Researcher: The target is a putative glycoside hydrolase from Cellvibrionaceae: MKKSAFCHTRALIFCMVWAASASFAQSDEELNPNIFYLDQGHGVVPWELSLQFGQVLLENKTGATVKNSLVAKPAKRDKDGDAVRLTWNKKKVLNEWGDQNEAVSTLSLINKEGFIDLAEIRDQAALVIDLKVLERPNDHVTISLESNWDWKSRASIPLKNVLRKLPKKEWVSLPLPLQCFKGGDIDFTKLTSMMLLHTDGNLELEISGARLAAFPPEQVTCN

The starting binder is a nanobody: DVQLQESGGGLVQAGGSLRLSCAASGSSYFILVMGWWRQAPGKEREFVARIIDPGHIKLADSVKGRFTISIDSAENTLALQMNRLKPEDTAVYYCFAYNRGSYWGQGTQVTVSS

Predicted structure:
Amino acid sequence: MKKSAFCHTRALIFCMVWAASASFAQSDEELNPNIFYLDQGHGVVPWELSLQFGQVLLENKTGATVKNSLVAKPAKRDKDGDAVRLTWNKKKVLNEWGDQNEAVSTLSLINKEGFIDLAEIRDQAALVIDLKVLERPNDHVTISLESNWDWKSRASIPLKNVLRKLPKKEWVSLPLPLQCFKGGDIDFTKLTSMMLLHTDGNLELEISGARLAAFPPEQVTCN
Amino acid sequence: DVQLQESGGGLVQAGGSLRLSCAASGSSYFILVMGWWRQAPGKEREFVARIIDPGHIKLADSVKGRFTISIDSAENTLALQMNRLKPEDTAVYYCFAYNRGSYWGQGTQVTVSS
């Protein structure tokens, strides 16, 4: 029997399986990386959580951009270190001549090894982000997908107004219908980044999960 | 390594328009941001515009409302549409890309006569 388990629980997803074994293998979880991209604040292999499009790899969920315009630290949702706290600081985004890093305050979730094909379910699925807003954004915020490692492909959803309406300091599961990502030359048959989260302003979030979920097309409103 | 090639510069009268293009070639994977900078004679290079994604475009205050940055899918290039040009827009315009470091084009001259 093929061991293909699709787990569907909150932050620690177990897939449905036919024959489970493991009277004492409760620590054995397999997450399908075609469906689960971030779990308990870490990338589901081969997905990597990083800053600046893979330029700053997070060690123990810790890292910062060169100017500290975006800083990552471990955080707690249910247990220590199962989330990442992200702090964007507008004052650290320098606008001086010669500062080529000012525009790169991007949290990135990238597959550098291959791509996934979500084209057949684009109209029936959402990217669900588990997050907690600590400080509301004061400027544009985008979340983007990318295909084929091609910067021209980036398709985005504006998040400023959405994030400002969420309750502060409460964990929520935010669904982002795949068909609402607009712009760019996105090719849903070759997705290589499932989250590029950027702002030049102030924002503070905690993030613990990113996954695909079914979403009825008749309920989609892209705002 | 990323190689950038600008085109579309030239001489234009004040109030006129030009469209600059930038083609990226070579190892162009993982480019995070593309943009335009300019340098007038005797001055330091200054920021003009950049794009990260369609929802994150930034323009210098001096060009807002007059310049537009975009991706030209038909030509597979980064474009800078420059309208209502002024003599102070005269400069060499450089295409810029960031991917683990800064990459610059050779520049294209834009001259705006009064």

Where do they meet?

Modeller: The structures and binding outcomes here are all predictions, unsupported by experiment. Numbering is sequential along each chain, with no antibody scheme. The binder's CDR1 loop lies against target Phe53, Trp149 and Trp151, while CDR2 covers strand residues Thr142, Ser156 and His198 of the target. Both loops make backbone hydrogen bonds to target Arg154. Each design is compared with the parent sequence, the best so far.

Researcher: Take methionine in place of Leu32 and serine in place of Asp53. In CDR1, Leu32 touches target Gln52, Phe53 and Val104; in CDR2, Asp53 hydrogen-bonds to target Thr142, Ser144 and Ser156. Would the complex be more or less stable?

Modeller: More stable, as predicted, so this becomes the parent sequence. Met32 trades target Val104 for Gln55, and Ser53 keeps the bond to target Ser156. Flexible methionine and small, neutral serine may fit more easily, but neither is tested alone.

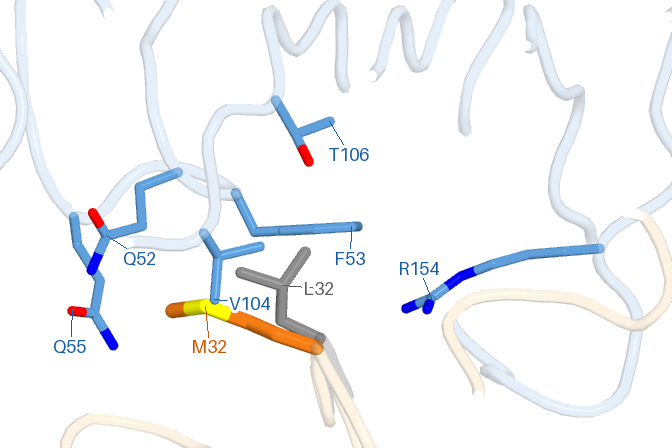
Methionine (orange) in place of Leu32 (gray), with target Gln52, Phe53 and Gln55 in blue. Dashes in these pictures mark polar contacts in a single prediction; the text goes by what most predictions agree on, which may be fewer bonds.

Researcher: Binder Ile52 rests against target His198, and Arg100 in CDR3 grazes target Gln55. Are asparagine in place of Ile52 and threonine in place of Arg100 likely to make the binder stickier?

Modeller: No, it is predicted to be far less sticky, with no reliable placement on the target. Losing a hydrophobic side chain at 52 is a plausible cause.

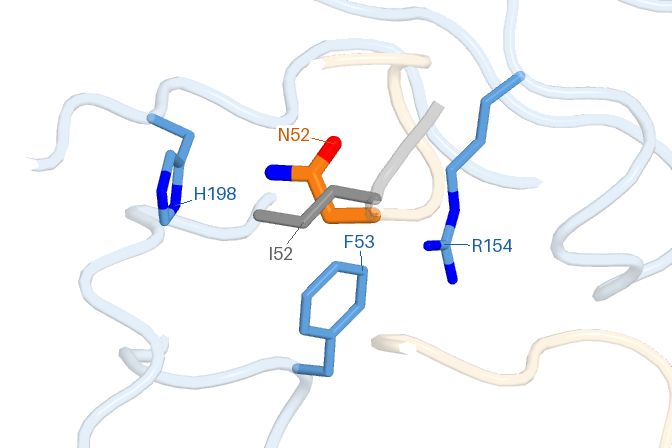
Asparagine in place of Ile52, overlaid on the earlier pose beside target Phe53, Arg154 and His198.

Researcher: My budget covers only improvements. In CDR2, Arg50 hydrogen-bonds to target Gln100 and forms a salt bridge with target Asp200; in CDR3, Phe96 touches target Asn101. Does threonine in place of Arg50, with asparagine in place of Phe96, qualify?

Modeller: It doesn't; predicted binding goes down. Asn96 hydrogen-bonds to target Asn101, but Thr50 only brushes the surface. The lost salt bridge may outweigh the new bond.

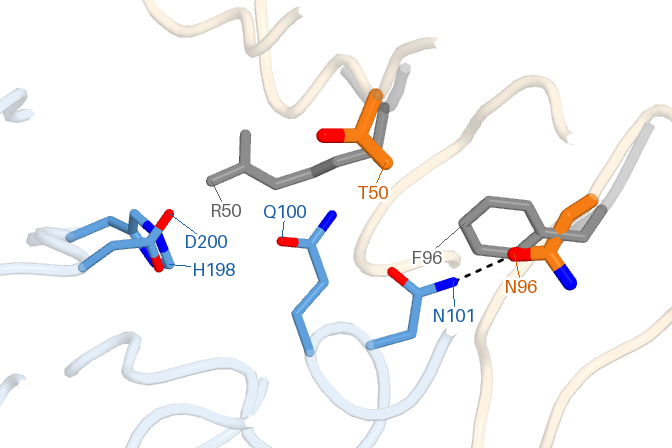
Threonine in place of Arg50 and asparagine in place of Phe96, near target Gln100, Asn101 and Asp200.

Researcher: His56 in CDR2 nestles against target His140, Val141 and His198 and hydrogen-bonds to Thr142. With lysine in place of His56 and glycine in place of the lightly engaged Arg100, does the design bind less or more avidly?

Modeller: Far less avidly in the prediction, which finds no convincing arrangement. A charged chain may substitute poorly for the ring, though the glycine could also contribute.

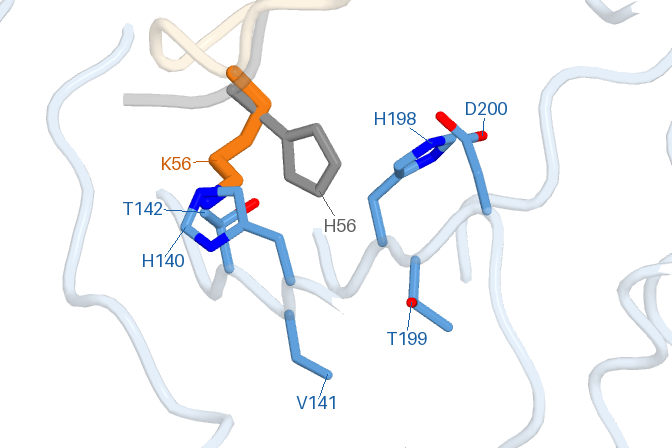
Lysine in place of His56, overlaid on the earlier pose near target His140, Thr142 and His198.

Researcher: Consider glutamine in place of Ile52 and aspartate in place of Ser53, which currently contact target His198 and Ser156 respectively. Would the complex gain or lose stability?

Modeller: It is predicted to be far less stable. Gln52 adds hydrogen bonds to target Thr106 and His198, while Asp53 lacks the bond to target Ser156. The new bonds may not repay the cost of stripping water from these polar groups.

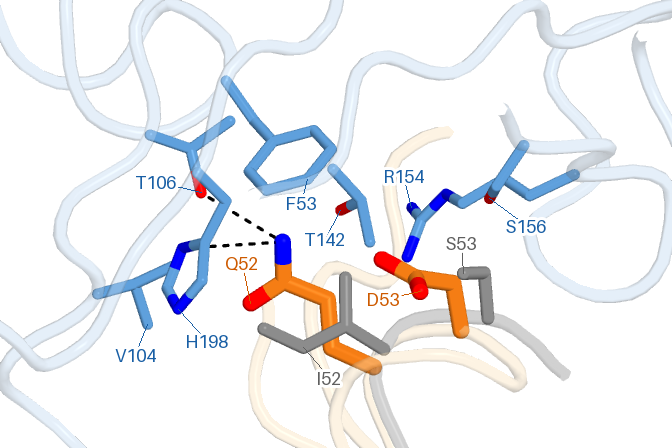
Glutamine in place of Ile52 and aspartate in place of Ser53, with target Thr106, Ser156 and His198.

Researcher: Binder Phe30 lies against target Trp149, their backbones hydrogen-bonded, and Pro54 meets target Gly183. Would isoleucine in place of Phe30 and asparagine in place of Pro54 make it stickier?

Modeller: No, the expectation is far less sticky, and no dependable pose emerges. Either the lost aromatic ring or a looser CDR2 could be responsible.

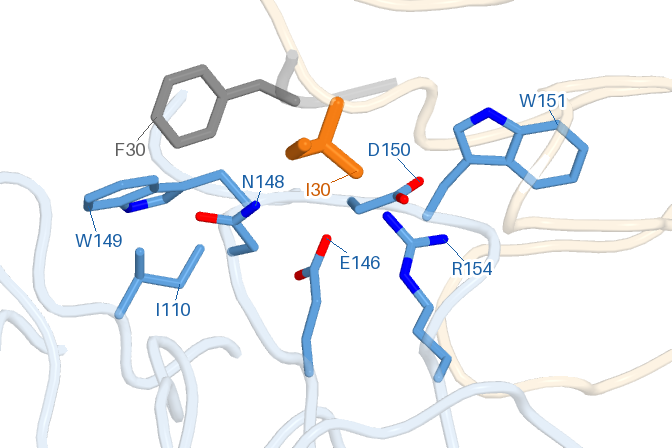
Isoleucine in place of Phe30, overlaid on the earlier pose near target Ile110, Trp149 and Trp151.

Researcher: Does glycine in place of Pro54 alone, at that contact with target Gly183, qualify as an improvement?

Modeller: It doesn't; predicted binding falls sharply, again without a trustworthy pose. Proline's ring restricts the backbone, so it probably holds CDR2 in a shape that neither glycine nor asparagine maintains.

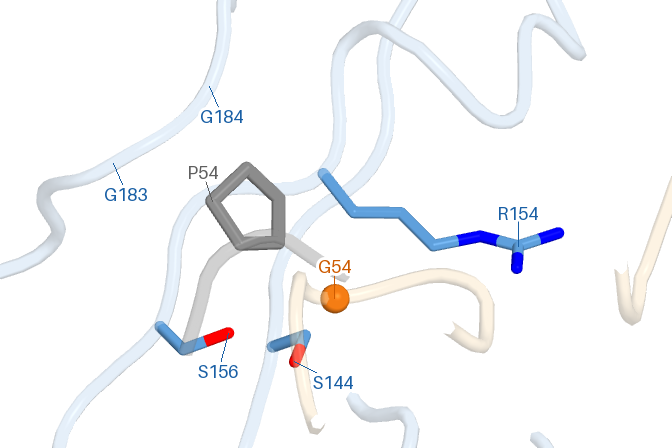
Glycine in place of Pro54, overlaid on the earlier pose near target Arg154, Gly183 and Gly184.

Researcher: Next along CDR2, Gly55 makes a backbone hydrogen bond to target His140. With tyrosine in place of Gly55, is binding less or more avid?

Modeller: Less avid, as modelled. Tyr55 reaches target Thr142, Ser156 and Pro158, but the backbone bond disappears and binder His56 loses target Val141. The bulky ring may displace the loop.

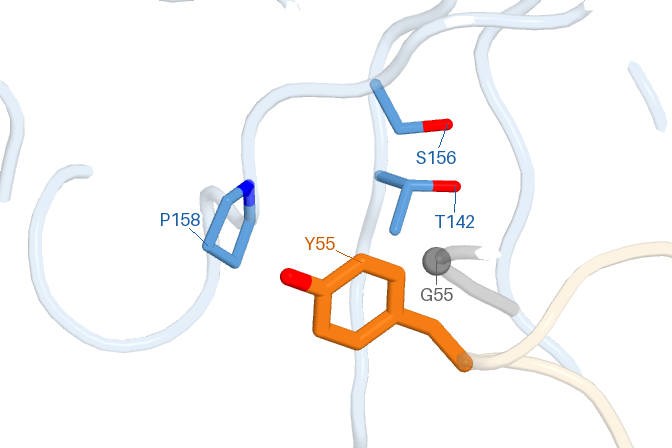
Tyrosine in place of Gly55, beside target Thr142, Ser156 and Pro158.

Researcher: With methionine in place of Gly55, that same partner of target His140, would the complex be more or less stable?

Modeller: More stable by prediction, and Met55 joins the parent sequence. It lies against target Ser156 and Lys182. A flexible, unbranched chain probably adds packing where a rigid ring fits awkwardly.

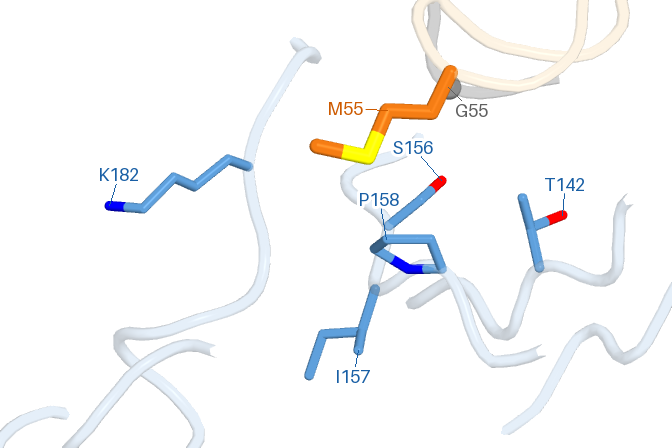
Methionine in place of Gly55, near target Ser156, Pro158 and Lys182.

Researcher: Binder Met32 now touches target Gln52, Phe53, Gln55 and Val104, while Ser53 bonds to target Ser156. Are glutamine in place of Met32 and leucine in place of Ser53 likely to add stickiness?

Modeller: No, predicted stickiness drops steeply, and the binder's placement is uncertain. Glutamine may be too polar for its patch, or leucine too large for a spot where serine hydrogen-bonds.

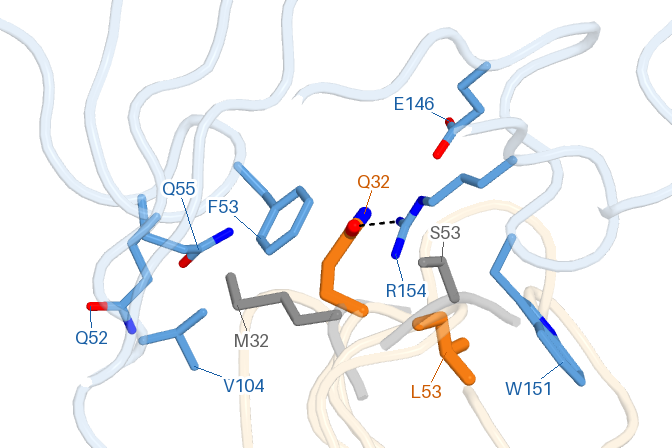
Glutamine in place of Met32 and leucine in place of Ser53, with target Phe53, Val104 and Arg154.

Researcher: Binder His56 still bonds to target Thr142, while Phe96 now has no lasting contact. Does phenylalanine in place of His56, with glycine in place of Phe96, earn a share of my budget?

Modeller: It does; computed binding goes up, and both enter the parent sequence. Phe56 gives up the hydrogen bond but spreads across target His140, Thr142, His198, Thr199 and Asp200. That aromatic packing may help, although its effect cannot be separated from that of Gly96, which makes no steady contact.

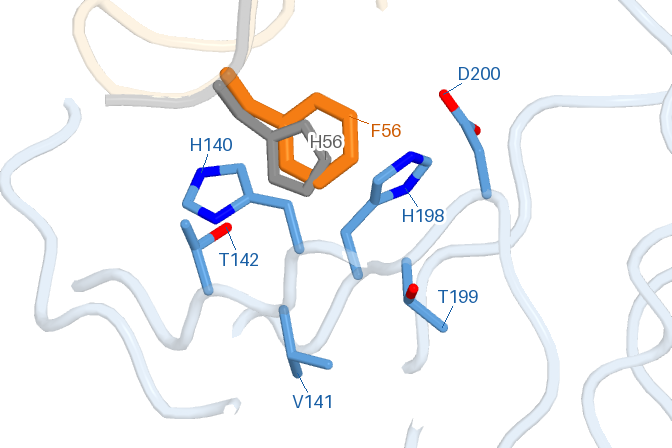
Phenylalanine in place of His56, among target His140, His198, Thr199 and Asp200.

Researcher: In CDR1, Ile31 leans on target Trp151, and its backbone bonds to target Arg154. With glutamine in place of Ile31, does the design bind less or more avidly?

Modeller: Less avidly, the prediction says. Gln31 only skims target Arg154, and binder Met32 loses target Val104. Hydrophobic contact with the tryptophan seems to seat this loop.

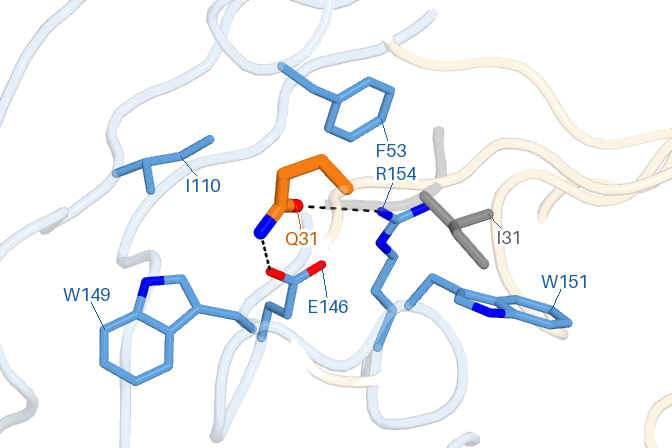
Glutamine in place of Ile31, near target Trp149, Trp151 and Arg154.

Researcher: Lys58 in CDR2 has no persistent contact. Would arginine in place of Lys58 make the complex more or less stable?

Modeller: About equally stable, as computed, so lysine stays. Arg58 just reaches target Asp200, apparently too lightly for the opposite charges to help.

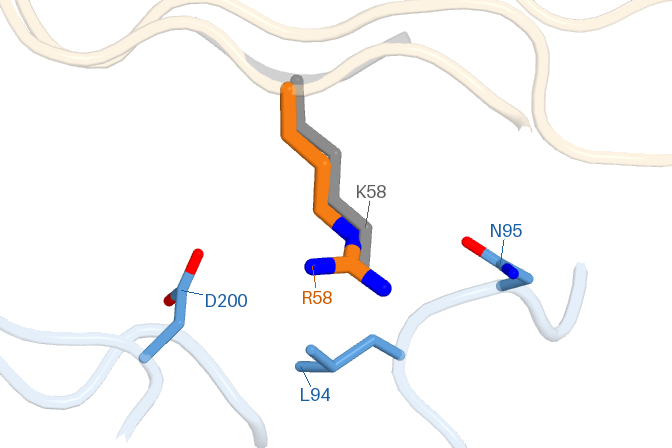
Arginine in place of Lys58, with target Leu94, Asn95 and Asp200.

Researcher: Ile51 in CDR2 grazes target Trp151. Is tryptophan in place of Ile51 likely to make the binder stickier?

Modeller: No, predicted binding is essentially unchanged, so isoleucine stays. Trp51 makes fuller contact with target Trp151, and the contacts don't explain why that brings no gain.

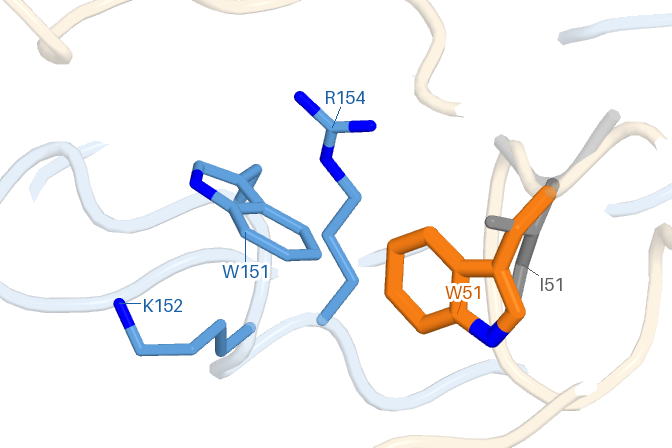
Tryptophan in place of Ile51, beside target Trp151, Lys152 and Arg154.

Researcher: Tyr29 in CDR1 rests on target Trp149, while Tyr98 in CDR3 has no steady partner. Does methionine in place of Tyr29, with threonine in place of Tyr98, qualify?

Modeller: It doesn't; expected binding goes down. Met29 still meets target Trp149 and Thr98 stays unengaged. Other contacts shift, with binder Phe30 gaining target Ile110 and binder Met32 losing target Gln55. A ring at 29 may suit the tryptophan better, but either substitution could matter.

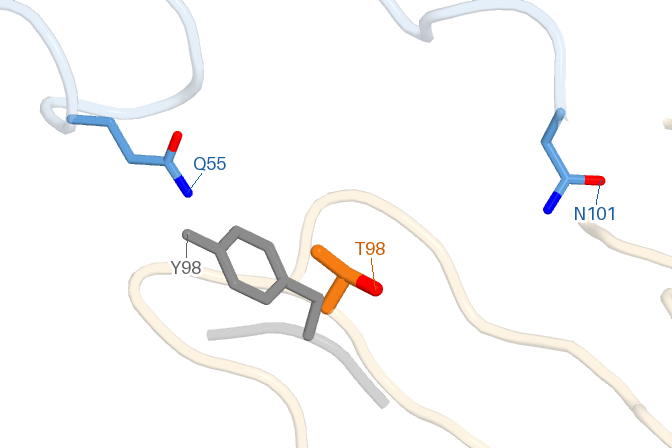
Threonine in place of Tyr98, near target Gln55 and Asn101.

Researcher: With only histidine in place of that unengaged Tyr98, is binding less or more avid?

Modeller: About equally avid in the model, so the parent sequence stands. His98 brushes target Trp97, Gly98 and Gln100, contacts that seem too slight to count.

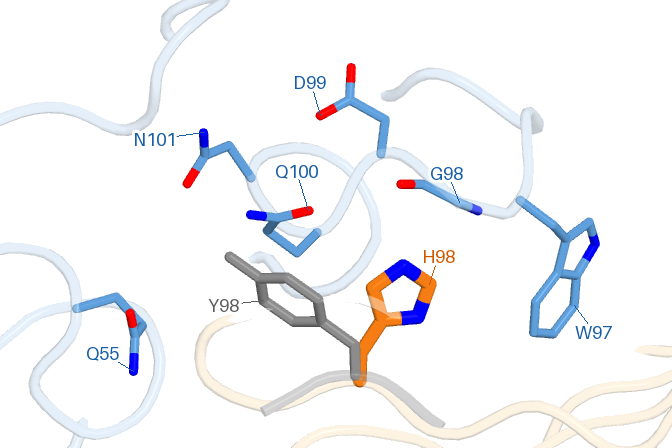
Histidine in place of Tyr98, with target Trp97, Gly98 and Gln100.

Researcher: Binder Ser53 bonds to target Ser156; Met55 touches target Ser156 and Lys182, with a backbone bond to His140. Would isoleucine in place of Ser53 and threonine in place of Met55 raise or lower stability?

Modeller: Predicted stability is far lower, with no credible bound arrangement. Both newcomers branch close to the backbone and may crowd this turn, though their effects aren't separable.

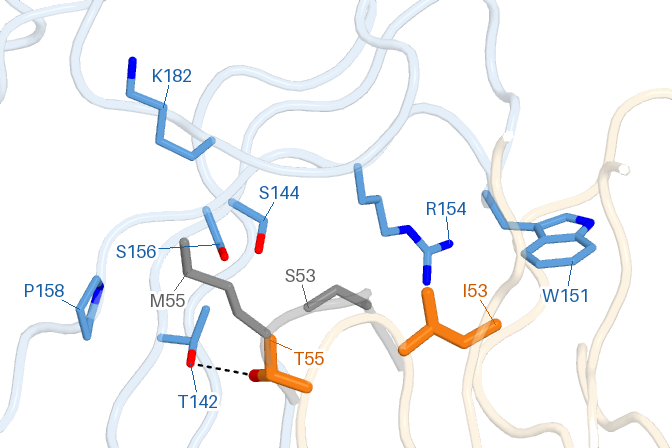
Isoleucine in place of Ser53 and threonine in place of Met55, near target Arg154, Ser156 and Lys182.

Researcher: What about glutamate in place of Met55, beside target Ser156 and Lys182, plus arginine in place of the idle Tyr98? Is that likely stickier?

Modeller: No, it is predicted to be about the same, so neither is kept. Glu55 retains target His140 and Ser156 but loses Lys182, while Arg98 hydrogen-bonds to the backbone of target Gln100. Both may be tolerated, or their effects may cancel.

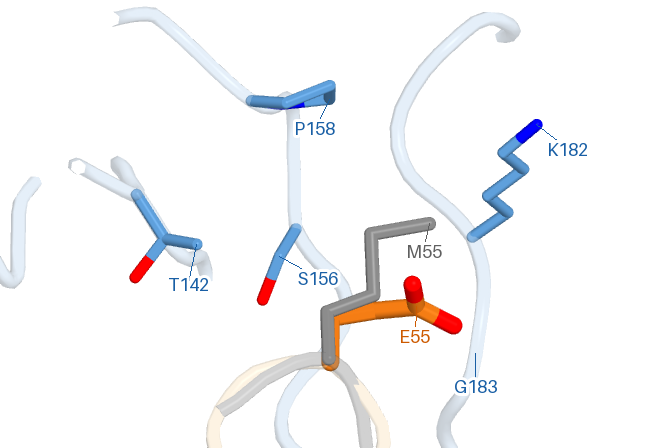
Glutamate in place of Met55, near target Thr142, Ser156 and Lys182.

Researcher: Which design is best overall?

Modeller: The one carrying Met32, Ser53, Met55, Phe56 and Gly96. Its interface is confidently modelled, and its predicted binding is far better than the starting binder's.

Its sequence is: DVQLQESGGGLVQAGGSLRLSCAASGSSYFIMVMGWWRQAPGKEREFVARIISPMFIKLADSVKGRFTISIDSAENTLALQMNRLKPEDTAVYYCGAYNRGSYWGQGTQVTVSS

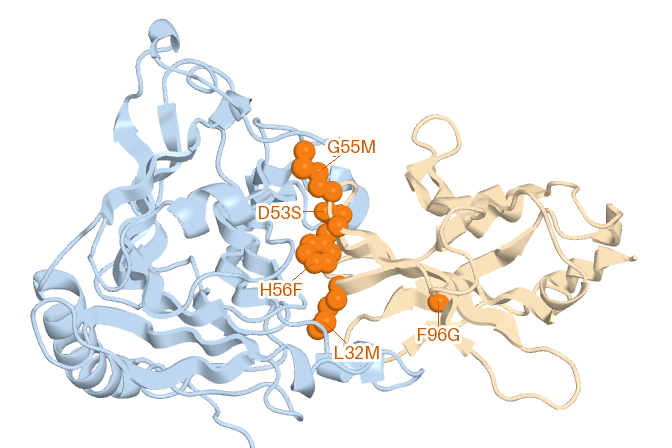
The whole final complex, with the target pale blue, the binder pale orange and side chains that differ from the start as orange spheres.

Researcher: What does this target want from a binder?

Modeller: The predictions favor an interface carried by CDR1 and CDR2, with backbone bonds from binder positions 31, 32 and 52 to target Arg154. In CDR1 they favor hydrophobic side chains: Ile31 against target Trp151 and, judging from paired substitutions, Met32 by target Phe53 and aromatics at 29 and 30 against target Trp149.

In CDR2 they favor rigid Pro54 and a flexible, unbranched chain at 55. Paired substitutions also point to Arg50 opposite target Asp200, hydrophobic Ile52, small Ser53 bonding to target Ser156, and Phe56 against target His198.

They disfavor glycine at binder position 54, tyrosine at 55 and glutamine at 31, and probably polar residues at 52 or larger ones at 53. The extra contacts from binder positions 51, 58 and 98 bring no clear predicted gain.